Designing a minibinder for a GspE/PulE family protein

The starting design is a 64-residue minibinder with an N-terminal strand and two helices, set against a GspE/PulE family protein from Selenomonadaceae.

Target sequence: MEDPVEYFLPGVNQIQVSAETKMTFARGVRSLMRQDFDVGMVGEIRDEETAEIAVRAAMTGRLLFSTLHTGSATGAIYRMIDMGVKPYLFAASLLGIMAQRLVRRLCPECREEYDADEEESRFLAVHGYEKRRFFRARGCKACLGSGYQGRMAIHELLPVDVSVQRAIAQGSEDMDALAKQAGMVSLAEDGIQKAAAGHTSLAEVRRVVYGGL

Starting design: EISFFIVHPKKPNFEKNSDKIYKAIKFLFKLFLEDEEEEMSEEEIEEEVEEIYEKVIKILKKRR

Predicted complex (target, then binder):
């Protein structure tokens, strides 16, 4: 049975590190540097060795994507540092981080418009949202009574500007405030916008924002 | 729950690589769906990937 952290994507190069194959970090980086590629992927980061490989591969001057099991964009930064990645190396190469959640899509046949209640309004106020007209699930034959049809995602995308970069390099603990100043749209903010547009419900947004903790 | 990150030590020209970036994002999104044990139609997947792609391209075009 193959190692599940290995990903192979046609047209996008990737490096594999596996204890079973005894592929070393040095061999992986050397192999990548010999390949002529512009965009690559390094598989899921689970330990310091893989994390270091991802960062060092990026230093070959190519665009790399890599993944972590985290629930937030800023959490990914803390996770990498916790695994032992040198903060100044990570900060020097990092351009952005995306976290995401799945929510159910409101049934277009039966969703109904309503005014947010007091608890929902407090949630909205915490995230700086003023309007209170939203859509909620109702349930009909088309959605088999659930009020929902299909899925969609909400996204949190952290652009790494100079202030975030410095905070990473220095090991600052207040990354969330700097991320907001850098222009990060949080899961809650993206979710609220999509709920206001009628694509999902505030119930779904709150479920994944609070439930991810 | 999977986050991805984008690394490059310099300001690369991303217009040359748009197709490869799109493919990488689509692969990451499909991986995210598998991790969540969820399914989406191909049309739904393409809608999400396009949204993510536009957001990622904005980041890649910005200067530090």
């Amino acid at each position: 049975m193959e190692d599940p952290v290995e990903y192979f994507l046609p047209g996008v190069n990737q490096i594999q590190v596996s204890a079973e194959t005894k592929m070393t970090f040095a061999r992986g980086v050397r192999s990548l540097m010999r390949q002529d590629f512009d965009v690559g992927m390094v598989g899921e980061i689970r330990d310091e060795e893989t994390a270091e490989i991802a960062v060092r591969a990026a230093m070959t001057g190519r665009l790399l994507f890599s993944t972590l099991h985290t629930g937030s964009a800023t959490g990914a930064i803390y996770r990498m540092i916790d695994m032992g990645v040198k903060p100044y190396l990570f900060a020097a190469s990092l351009l952005g981080i995306m976290a995401q959640r799945l929510v159910r899509r409101l049934c277009p046949e039966c969703r109904e418009e309503y005014d947010a209640d007091e608890e929902e309004s407090r949630f909205l106020a915490v995230h700086g949202y003023e309007k209170r007209r939203f859509f909620r699930a109702r349930g009909c034959k088309a959605c088999l009574g659930s009020g929902y049809q299909g899925r969609m995602a909400i996204h949190e995308l952290l652009p790494v500007d100079v202030s975030v970069q410095r905070a990473i390099a220095q090991g600052s603990e207040d990354m969330d405030a700097l991320a907001k100043q850098a222009g990060m749209v949080s899961l809650a903010e993206d979710g609220i916008q999509k709920a206001a547009a009628g694509h999902t419900s505030l119930a779904e947004v709150r479920r994944v924002v609070y439930g991810g903790l | 729950e999977i986050s991805f990150f984008i690394v490059h030590p310099k300001k690369p020209n991303f217009e040359k690589n748009s197709d490869k970036i799109y493919k990488a994002i689509k692969f990451l999104f499909k991986l995210f769906l598998e991790d969540e044990e969820e399914e989406m139609s191909e049309e739904e997947i393409e809608e999400e990937v396009e949204e993510i792609y536009e957001k990622v391209i904005k980041i890649l075009k910005k200067r530090r």

All structures and outcomes here come from computation, not experiment. The binder's strand lies between two target strands, hydrogen-bonding to the backbone of L64, S66 and L68 on one side and L95, G96 and M98 on the other. Its first helix covers target V39, M41, F65 and L102, and its second runs past target R105, H155 and D190. Each variant is made from the baseline, the best design so far, and compared with it.

Q: Binder L31 grazes target T67, V56 grazes target L157, and K55 bonds to target H155 and D190. Does L31F/K55F/V56L strengthen or weaken the complex?

A: It is predicted to weaken it. F55 packs against target L157, L158 and P159, and L56 reaches target F65, while F31 finds no steady partner. The added packing may not repay the lost hydrogen bond and salt bridge.

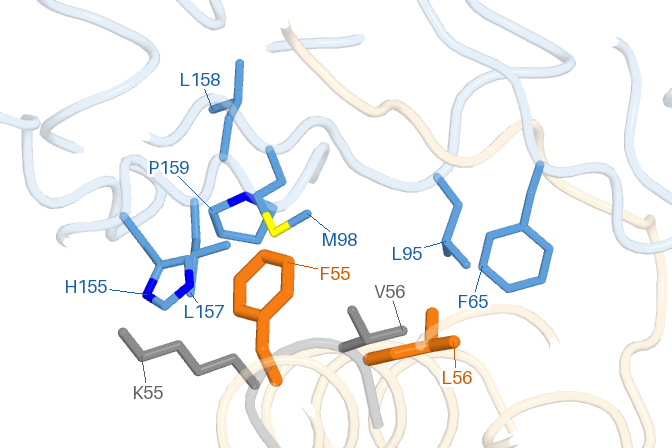
K55F and V56L near target F65, H155 and L157, with old side chains gray, new ones orange and target residues blue. Only one of the repeated predictions is pictured each time, with dashes for its possible hydrogen bonds; some don't hold up in repeat predictions, and the text doesn't count them.

Q: Binder K20 rests on target V39, D35 brushes target H69, and E51 bonds to target H155 and K194. What happens to affinity with K20A/D35L/E51H?

A: Predicted affinity falls. A20 still touches target V39, but L35 and H51 make no lasting contact, and binder K55 loses its salt bridge to target D190. Disruption of this charged patch is a plausible cause.

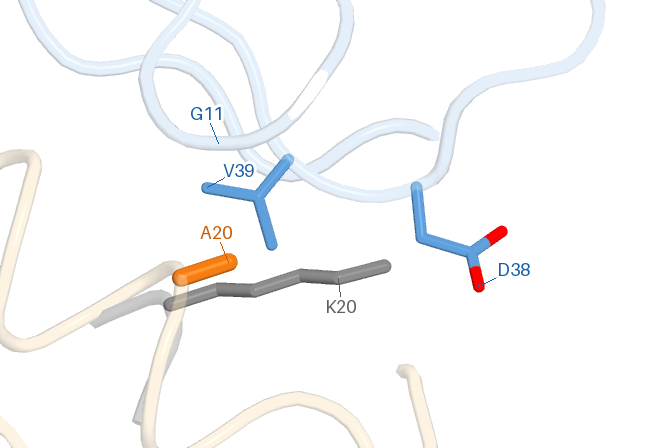
K20A beside target G11, D38 and V39.

Q: Binder V7 sits among target A58, L64, S93 and L94, F27 touches target Y7 and M41, and R64 has no steady partner. How does V7L/F27V/R64N affect complex formation?

A: It is predicted to leave it essentially unaffected. L7 keeps the backbone pairing and reaches target A54, while V27 touches target L9 and M41. Both sites seem to accept other nonpolar shapes.

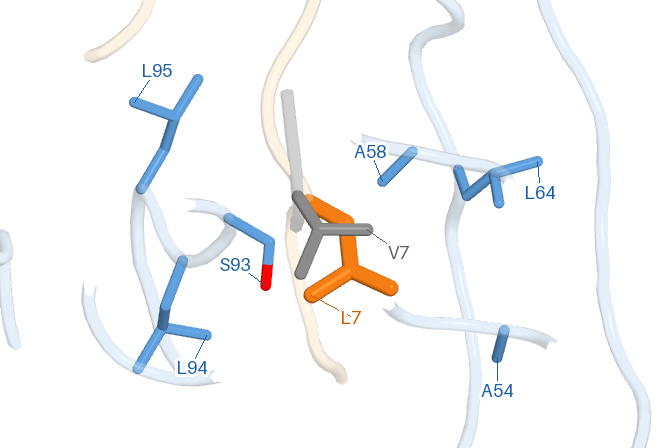
V7L among target A54, A58, L64 and L94.

Q: Binder S3 hydrogen-bonds to target L68 and T70, and E44 skims target R105, G150 and R151. Does the S3T/E44F variant bind more tightly than the baseline?

A: No, about as tightly, by prediction. T3 still bonds to target L68 and T70, and F44 leans on target R105. Threonine retains a hydroxyl, which probably lets it stand in for serine.

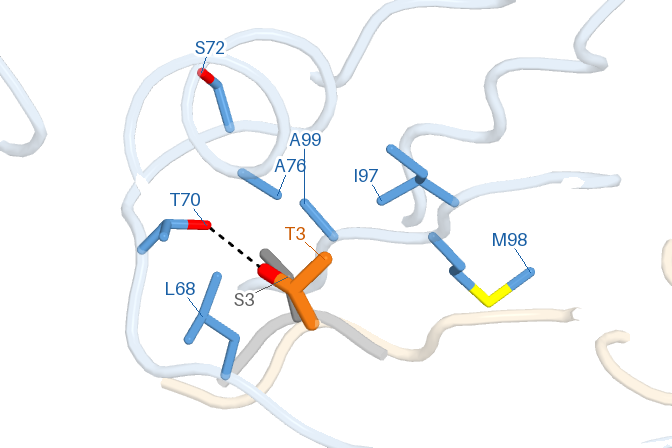
S3T near target L68, T70 and A99.

Q: Binder F4 packs against target F65, T67 and M98, H8 against target G61 to L63 and L95, and F27 against target Y7 and M41. Does F4L/H8S/F27I strengthen or weaken the complex?

A: Neither, in the model. L4 shifts to target L68 and I97, losing its backbone bond to target M98, S8 makes only glancing contacts, and I27 adds target L9. The contacts do not explain why these losses cost so little.

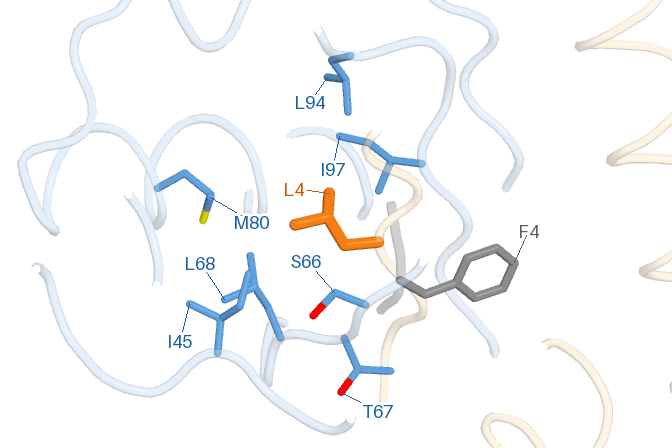
F4L with target T67, L68 and I97.

Q: Binder S3 bonds to target L68 and T70, and E39 barely reaches target R151. What happens to affinity with S3Q/E39K?

A: Computed affinity holds steady. Q3 preserves the hydrogen bonds and adds packing against target M98. K39 remains peripheral, which may be why reversing its charge matters little.

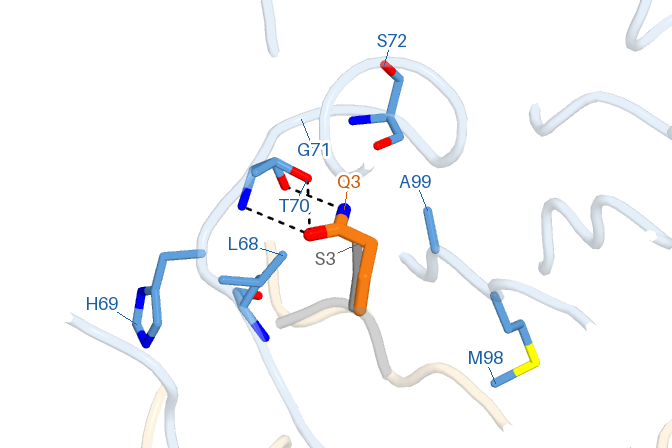
S3Q near target L68, T70 and M98.

Q: Binder F5 fills a hydrophobic pocket including target I45, L68, M80, F90 and I97, and V7 lies against target A58, L64, S93 and L94. What is the effect of F5L/V7M on complex formation?

A: Formation is predicted to be favoured, and this variant becomes the baseline. L5 touches target L68, M80 and I97, M7 touches target L64, S93 and L94, and both keep their backbone pairing. Binder I2 gains a hydrogen bond to target Q100. Flexible aliphatic side chains may seat the strand better, though neither substitution is tested alone.

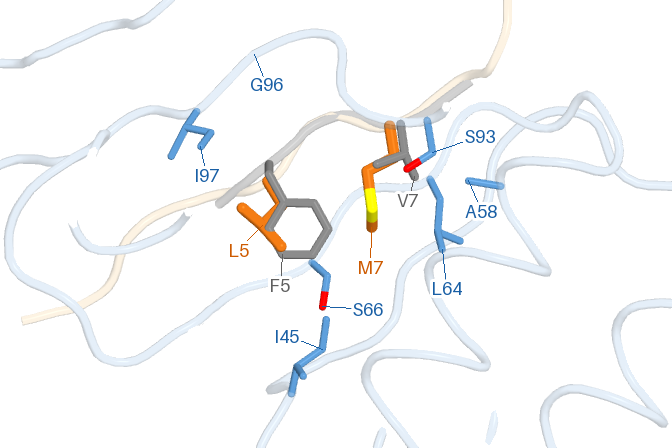
F5L and V7M among target I45, L64, S93 and I97.

Q: Binder L33 and E36 both rest on target L102. Does the L33W/E36L variant bind more tightly than the baseline?

A: No, it is predicted to bind far less tightly. W33 hydrogen-bonds to target Q100 and still touches L102, but L36 loses contact. Binder E1 also loses its salt bridge to target R101, and binder A24 leaves target F65. The bulky indole may displace the first helix.

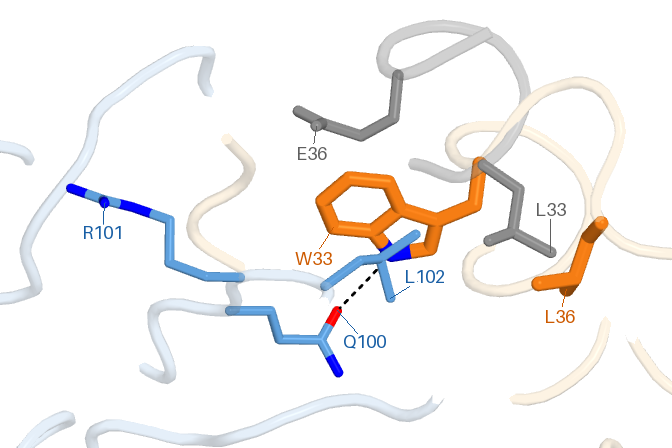
L33W and E36L beside target Q100, R101 and L102.

Q: Binder K23 grazes target L9 and P10, and L60 packs against target L63. Does K23R/L60Y strengthen or weaken the complex?

A: It is expected to do neither. R23 hydrogen-bonds to the backbone of target P10, while Y60 has no steady contact. The gain and loss may cancel, or both may be minor.

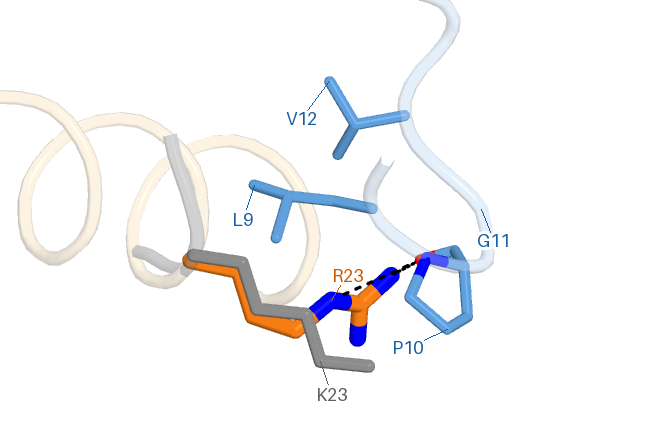
K23R near target L9 and P10.

Q: Binder S3 bonds to target L68 and T70, L5 occupies the pocket at target M80, and I59 touches target L95, L157 and P159. What happens to affinity with S3K/L5S/I59V?

A: Modelled affinity falls. K3 trades its bonds for one to target H69, S5 keeps only its backbone pairing, and V59 no longer reaches target L95. Leaving a small polar residue at a hydrophobic pocket is probably costly, as is loosening the strand's end.

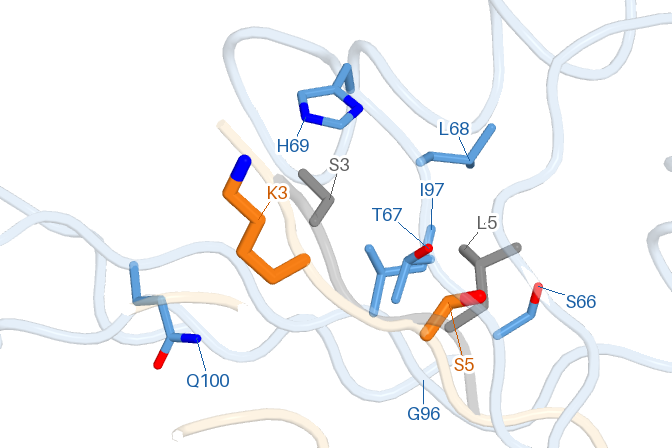
S3K and L5S near target S66, H69 and I97.

Q: Binder S3 bonds to target L68 and T70, and K20 lies against target G11, V12 and V39. How does S3P/K20E affect complex formation?

A: Formation is predicted to be disfavoured. P3 keeps a backbone bond to target L68, but both it and binder E1 lose their bonds to target T70. Proline lacks a polar side chain and a backbone NH, which could explain this. E20 still touches target V12 and V39 but may be repelled by nearby target D38.

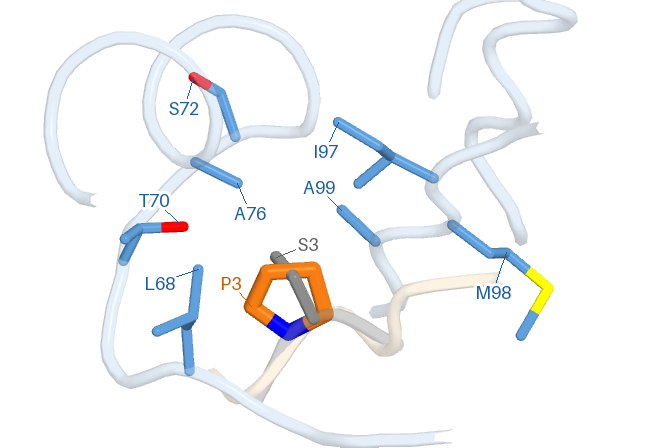
S3P near target L68, T70 and A99.

Q: Binder E1 bonds to target H69, T70 and R101, I2 contacts target T67 and Q100, and L28 packs against target M41, F65 and T67. Does E1N/I2S/L28T bind more tightly than the baseline?

A: No, the model has it binding about as tightly. N1 hydrogen-bonds to target R101, S2 pairs with the backbone of target Q100, and T28 only brushes the leucine's partners. New packing by binder F4, L5 and M7 may compensate.

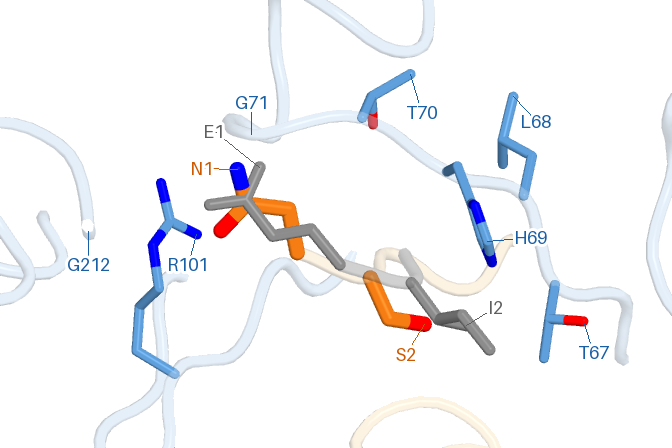
E1N and I2S near target T67, T70 and R101.

Q: Binder P12 touches target L63 and L95, L28 touches target M41, F65 and T67, and E44 bonds to the backbone of target R151. Does P12F/L28F/E44N strengthen or weaken the complex?

A: The prediction is that it weakens it. F12 exchanges target L95 for D38, F28 keeps the same partners, and N44 loses the hydrogen bond. The strand's tip also loses bonds to target T70 and Q100, perhaps because the added bulk shifts the binder.

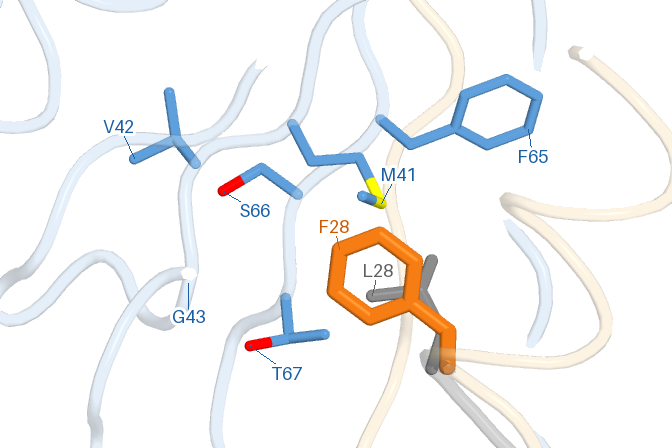
L28F against target M41, F65 and T67.

Q: Binder I2 contacts target T67 and Q100, F29 grazes target A153, and L33 rests on target L102. What happens to affinity with I2V/F29V/L33Y?

A: Affinity is predicted to fall. V2 keeps only target T67, and V29 has no steady contact. Y33 hydrogen-bonds to target Q100, but binder F32 and E38 come away from target L102. As with tryptophan, a large ring at position 33 may crowd its neighbours.

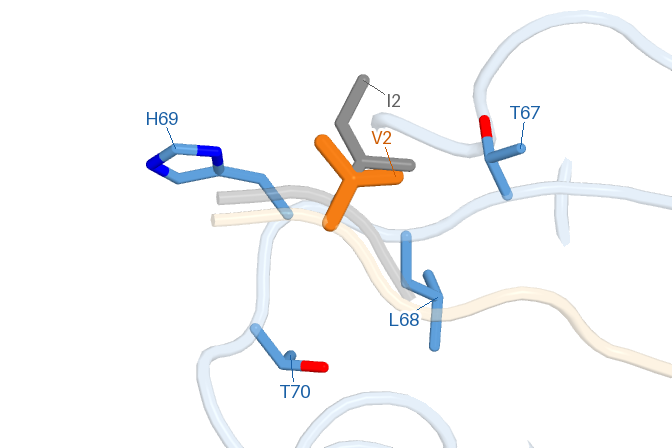
I2V near target T67 and H69.

Q: Binder E1 bonds to target H69, T70 and R101, H8 to target G61 and S93, and K55 to target H155 and D190. What is the effect of E1S/H8S/K55R on complex formation?

A: Formation is predicted to be favoured, giving a new baseline. S1 keeps the backbone bond to target T70, S8 bonds to the backbones of target R62 and S93, and R55 retains the salt bridge to target D190. Arginine's broad charged group may suit that aspartate, but no substitution can be credited alone, and H8S appeared earlier in a neutral variant.

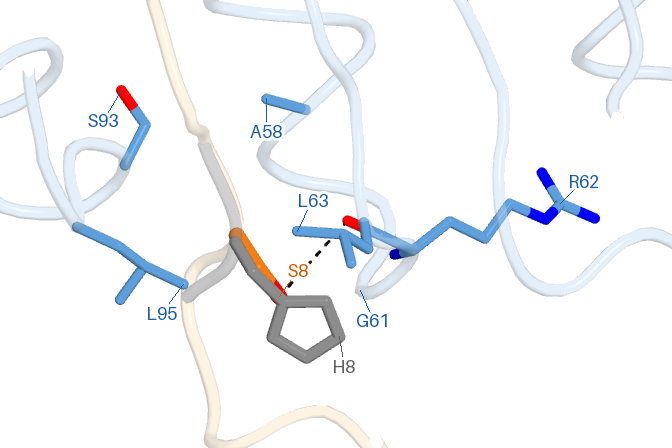
H8S near target G61, R62 and S93.

Q: Binder F32 covers target Q100, R101 and L102, while E38 touches target L102 and forms a salt bridge with target R151. Does F32L/E38S bind more tightly than the baseline?

A: No, less tightly, according to the model. L32 no longer reaches target R101, S38 merely touches target R151, and binder E47 loses its salt bridge to target R105. The likely cost is reduced coverage and charge pairing on this arginine-rich surface.

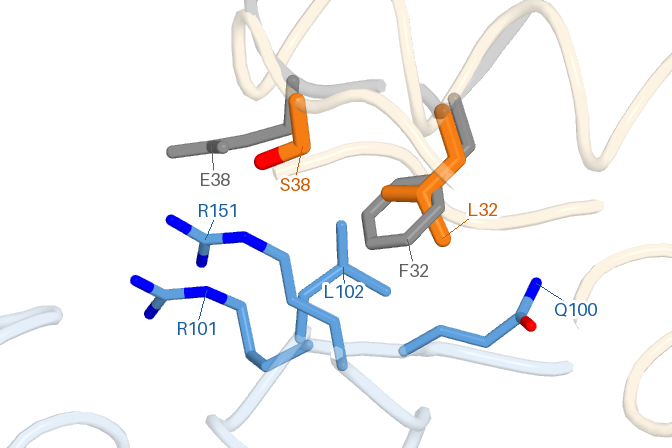
F32L and E38S beside target Q100, R101, L102 and R151.

The best design overall carries E1S/F5L/V7M/H8S/K55R. It is predicted to improve on the start, and its interface is modelled with confidence.

Final design: SISFLIMSPKKPNFEKNSDKIYKAIKFLFKLFLEDEEEEMSEEEIEEEVEEIYERVIKILKKRR

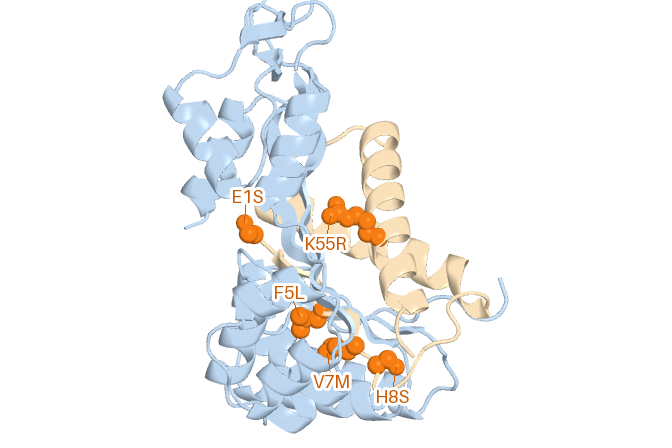
The final complex, with the target pale blue, the binder pale orange and side chains that differ from the start as orange spheres.

The predictions favor a binder whose first eight residues pair with the target strands on both sides. They favor a polar, uncharged residue at binder position 3 to bond with target T70, and nonpolar residues at 5 and 7, with leucine and methionine the best pair tried. Positions 1, 8 and 27 tolerate smaller side chains.

On the helical side, they favor keeping binder F32 and L33 over target L102, acidic residues at 38, 47 and 51 facing target R151, R105 and K194, and a positive residue at 55 facing target D190. Because the substitutions came in groups, these preferences are inferences. On that evidence, avoid proline or lysine at 3, serine at 5, large aromatics at 33, and trading the salt bridges for hydrophobic contact.